Q: The target is a CENP-V/GFA domain-containing protein from Alphaproteobacteria, possibly a single domain of it. Its sequence is: MSEDKKIKAGSCLCGAVKFEVAGPLREIIMCHCTMCQKSSGHHFAATAANTTDLHVSDSGSLKWFKSSEYAERGFCSSCGSSLFWRMHGRDTTSILMGSFDEDIKLPVSSHVFMGERKSYYTPDASIIGHDTYPKGS

The starting binder, a 119-residue nanobody, is: EVQLQESGGGLVQAGGSLRLSCAASGRSISDYAMGWFRQAPGKEREFVAEILASDGRTYYADSVKGRFTISRDNAKNTVYLQMNSLKPEDTAVYYCAAIDEYFPEKYYWGQGTQVTVSS

What does the site look like?

A: The target's strands contribute I29, C31, F44, W85 and M87, its helices M35, C36 and E116, and its loops Y70, F113 and Y133. Polar residues include S67, S68, R73, R90 and D91. All structures and binding outcomes here are computed, not measured. Numbering is sequential along each chain, not by an antibody scheme. Every mutation is in the binder, and each candidate is compared with the baseline, the best design so far. The starting design has no reliably predicted placement on the target.

Q: Is the predicted effect of F103N/K106N on affinity positive, negative or null?

A: Negative. CDR3 trades an aromatic ring and a positive charge for small amides. Neither design has a dependable pose, and either mutation could be responsible.

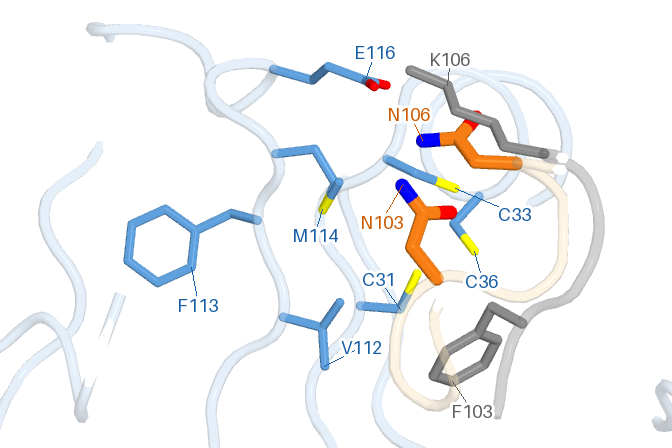
F103N/K106N near target C31, C36, F113 and E116, with old side chains gray, new ones orange and target residues blue. Here and below, any dashes link polar atoms that lie close in one sampled model; the discussion ignores those that don't recur across predictions.

Q: Is the E105N variant expected to bind more strongly than the baseline?

A: No, about equally. This CDR3 side chain becomes shorter and neutral, and the pose stays uncertain. The baseline stands.

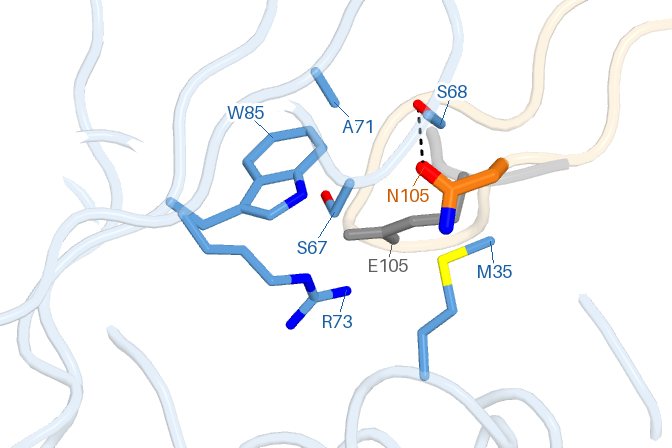
E105N with target S67, S68, R73 and W85.

Q: Is Y102L harmful or helpful?

A: Harmful, the predictions suggest. Leucine keeps a hydrophobic side chain in CDR3 but lacks tyrosine's flat ring and hydroxyl. Either may matter, though there are no reliable contacts to tell.

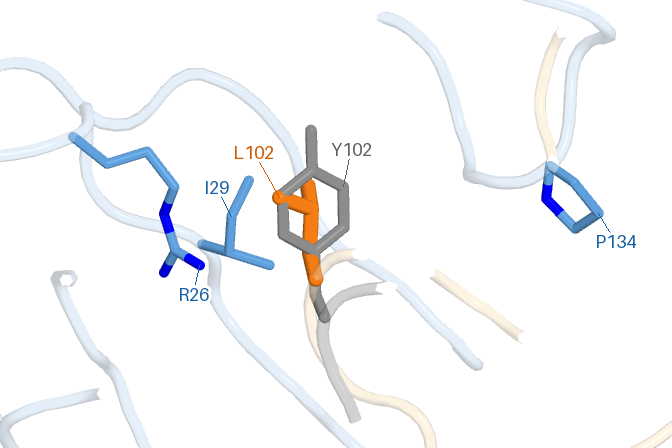
Y102L with target R26, I29 and P134.

Q: Which way does F103Y move predicted affinity?

A: Down. The pose remains unsettled, but the only addition is a hydroxyl, so this CDR3 position may prefer a nonpolar side chain. That would also fit the asparagine result.

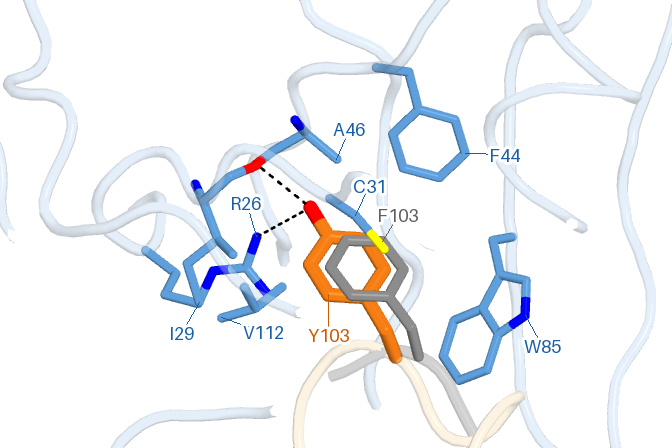
F103Y with target I29, F44, A46 and W85.

Q: Does E101K/Y108K make a stronger binder in the model?

A: No, a weaker one. Reversing one charge and replacing an aromatic with lysine makes CDR3 much more positive. Without a trustworthy pose, the cause stays open.

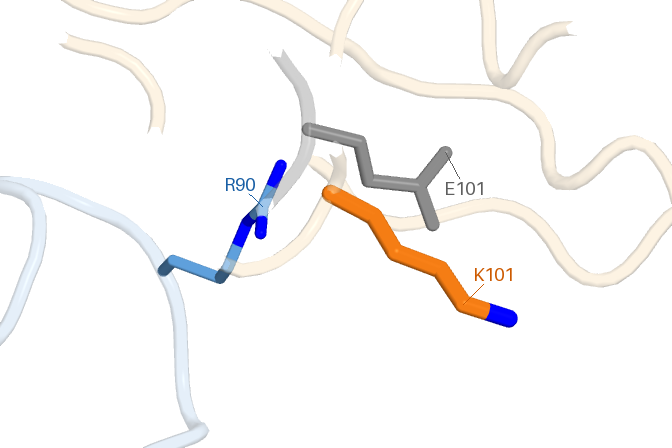
E101K with target R90.

Q: Does Y107M help or harm?

A: Neither, by prediction. The methionine in CDR3 rests against target Y70, whereas the tyrosine had no reliable placement. That contact brings no clear gain, so Y107 stays.

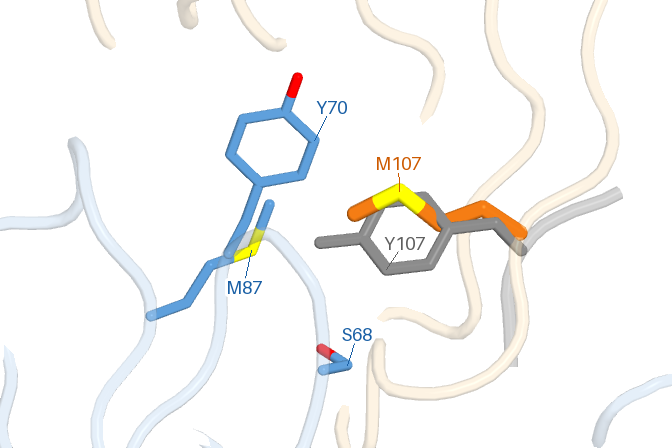
Y107M with target S68, Y70 and M87.

Q: What is the computed effect of R27K/F103M on affinity?

A: Null, and the pose is still uncertain. CDR1 keeps its positive charge and CDR3 keeps a sizeable nonpolar side chain, which may explain the tolerance, although the two effects could also cancel.

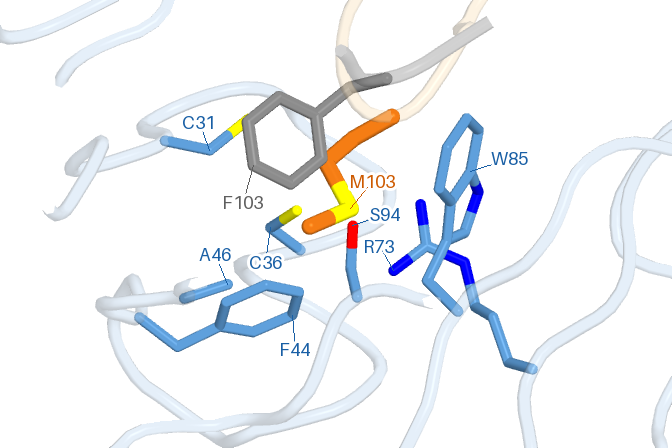
F103M with target C31, F44, W85 and S94.

Q: Is D31R/E50Q predicted to be stronger than the baseline?

A: No, weaker. An acid in CDR1 becomes basic and one in CDR2 becomes neutral. With no dependable contacts, their effects cannot be separated.

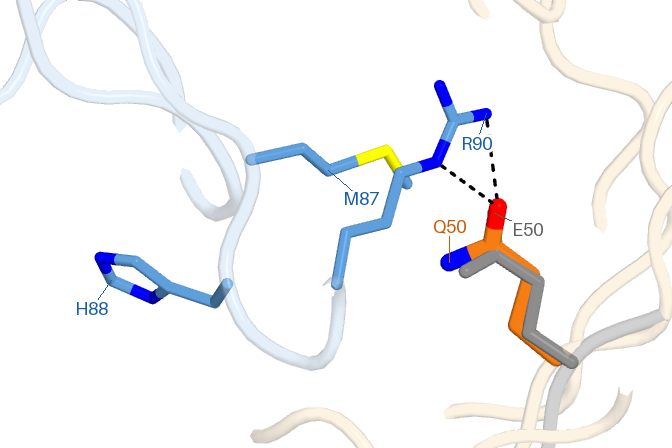
E50Q with target M87, H88 and R90.

Q: Is Y59K/E105W helpful or harmful?

A: Harmful, in the model. CDR2 exchanges a ring for a charge, and CDR3 a charge for a bulky ring. The binder still finds no convincing placement to explain the loss.

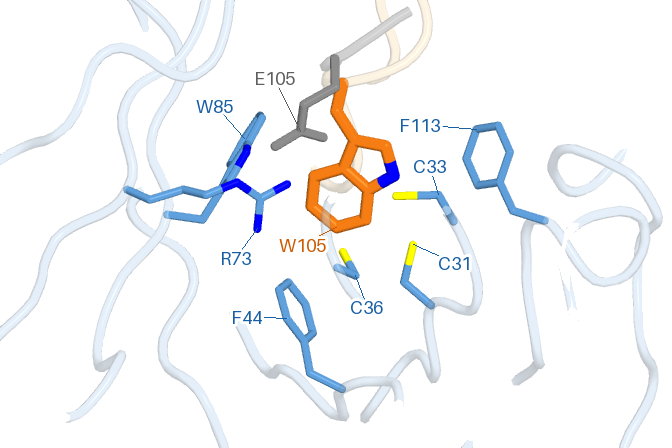
E105W with target C33, R73, W85 and F113.

Q: Is the expected effect of L52E positive, negative or null?

A: Negative. A hydrophobic CDR2 residue becomes an acid, which is costly to bury without a partner. That is only a possible cause, since both poses are uncertain.

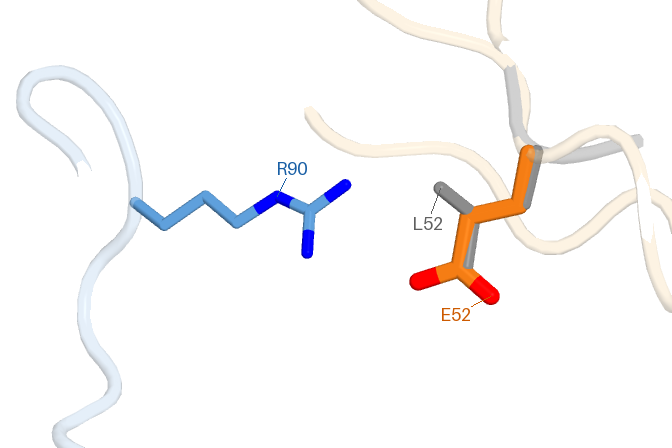
L52E with target R90, the old binder laid onto the new pose.

Q: Does E50S strengthen predicted binding?

A: No, it weakens it. The pose is again unresolved, but this mutation comes alone. Both serine and the earlier glutamine remove this CDR2 charge, suggesting that the acid is useful.

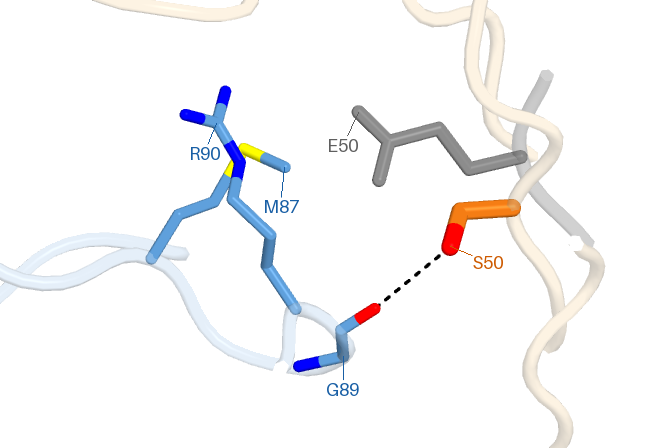
E50S with target M87, G89 and R90.

Q: Does P104G harm or help?

A: It helps, according to the predictions, and becomes the baseline. The glycine makes no lasting contact itself, but the binder now has identifiable ones: its I99 lies against target M87, D100 against target F113, and Y102 against target V112. Proline restricts the backbone, so removing it plausibly lets CDR3 take a shape that fits.

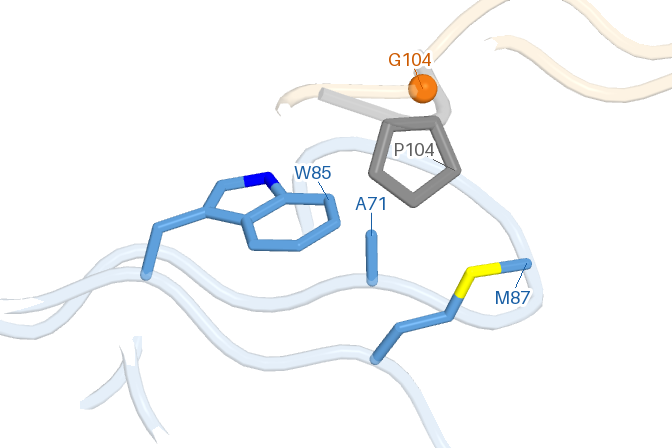
P104G with target A71, W85 and M87.

Q: What does R57K/D100G do to predicted affinity?

A: It raises it, and both mutations carry forward. In CDR2, R57 only grazed target T92, whereas K57 forms a salt bridge with target D91. In CDR3, position 100 gives up packing on target F113, and the glycine backbone hydrogen-bonds to target R90.

Elsewhere, binder R27 gains hydrogen bonds to target T132 and the backbone of target Y133 and P134, while binder I99 and Y102 lose their packing on target M87 and V112. The interface seems to shift, and neither mutation can take sole credit.

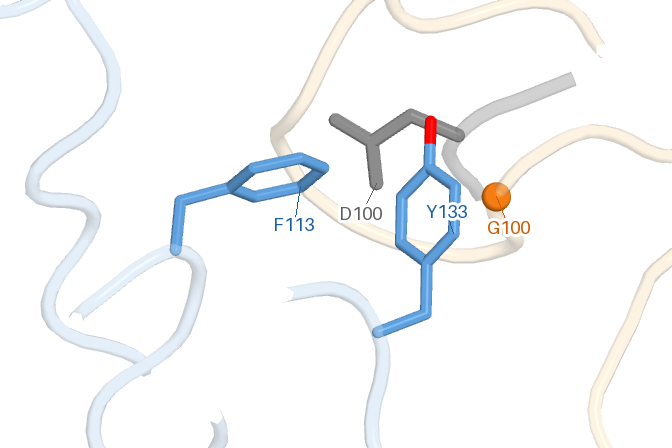
D100G with target F113 and Y133.

Q: Is G100D/G104A a stronger binder than this baseline?

A: Yes, it is predicted to be stronger, and it becomes the baseline with K57 retained. The restored D100 packs against target F113 and Y133, replacing glycine's backbone bond to target R90. Position 104 trades a backbone bond to target Y133 for alanine's packing on target C33 and F113.

Binder I99 and Y102 regain target M87 and V112, binder F103 reaches target I29, and binder R27 loses its hydrogen bonds. Replacing two glycines may steady CDR3 and favor close packing, with alanine avoiding proline's constraint. The gain belongs to the pair.

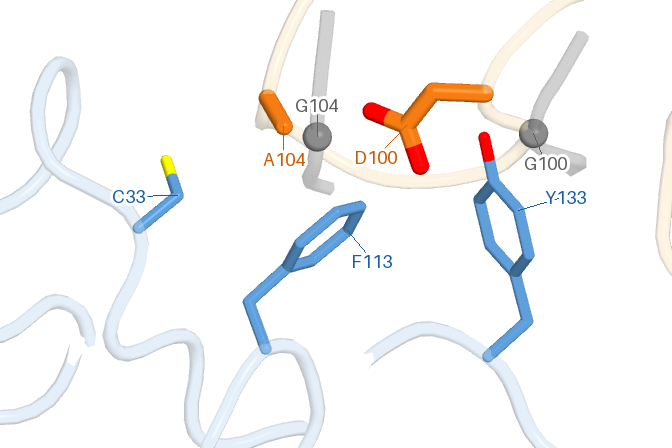
G100D/G104A with target C33, F113 and Y133.

Q: Is R27H/E105Q harmful or helpful?

A: Very harmful, by prediction. Position 27 in CDR1 has no stable contact before or after. In CDR3, E105 had a salt bridge with target R73 and hydrogen bonds to target S67, S68 and W85. Q105 loses these, instead hydrogen-bonding to target E116 and packing on target C33, M35 and F113.

Binder A104 gains a backbone bond to target S68, but binder F103 loses target R73 and S94, and binder Y59 loses target G89. The missing charge is the likelier cause, though it is not isolated. E105N may have been tolerated because that earlier baseline had no settled network to lose.

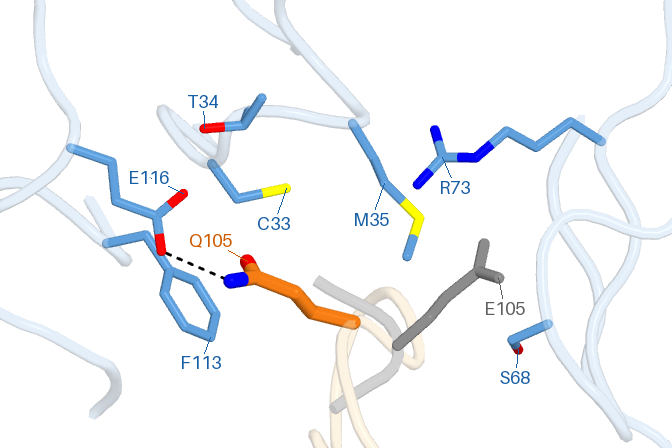
E105Q with target S68, R73, F113 and E116.

Q: Is the modelled effect of S30M positive, negative or null?

A: Null. In CDR1, serine just brushes target G136, and methionine holds no steady contact. The position appears peripheral, and the baseline stands.

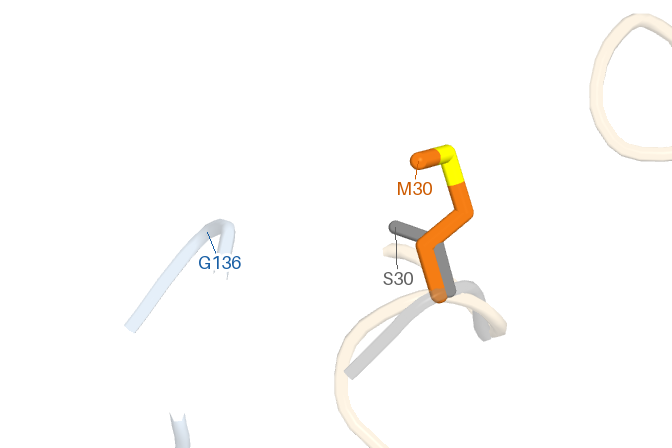
S30M with target G136.

Q: Which design is best overall?

A: The G100D/G104A candidate, which differs from the start only by R57K/P104A. It is predicted to bind far better than the start, with moderate confidence in the interface. Its sequence is: EVQLQESGGGLVQAGGSLRLSCAASGRSISDYAMGWFRQAPGKEREFVAEILASDGKTYYADSVKGRFTISRDNAKNTVYLQMNSLKPEDTAVYYCAAIDEYFAEKYYWGQGTQVTVSS

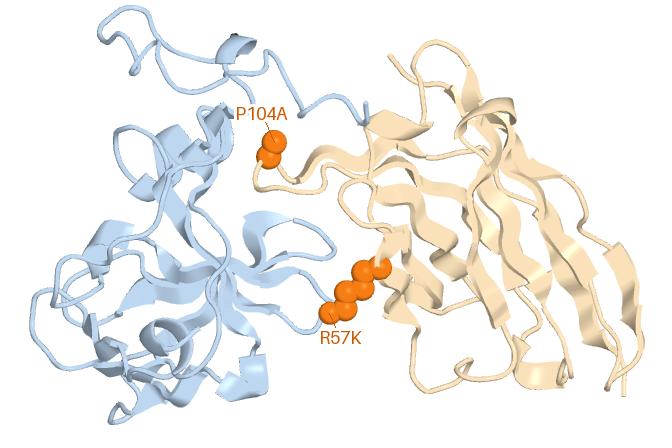
The final complex, with target pale blue, binder pale orange and side chains that differ from the start as orange spheres.

Q: What does this target want from a binder?

A: The predictions favor a CDR3 that combines hydrophobic packing with matched charges. Binder F103 sits among target I29, C31, C36, F44, A46 and W85, a largely nonpolar setting that may explain why tyrosine fares worse. Binder Y102 covers target I29, V112, Y133 and P134, and its ring is preferred to leucine. Position 104 suits a small residue, with alanine in the best design. Binder E105 pairs with target R73 amid hydrogen bonds, and binder K106 pairs with target E116.

In CDR2, the model favors an acid at 50 for target R90 and a lysine at 57 for target D91, with binder Y59 lying along that same loop. Binder F37, Y107 and W109 pack against target Y70, and framework R45 pairs with target E69. Many of these contacts are never tested singly.

The predictions argue against proline at 104, polar groups at 103, an acid at 52, and removing the charge at 50 or, once the loop is seated, probably at 105.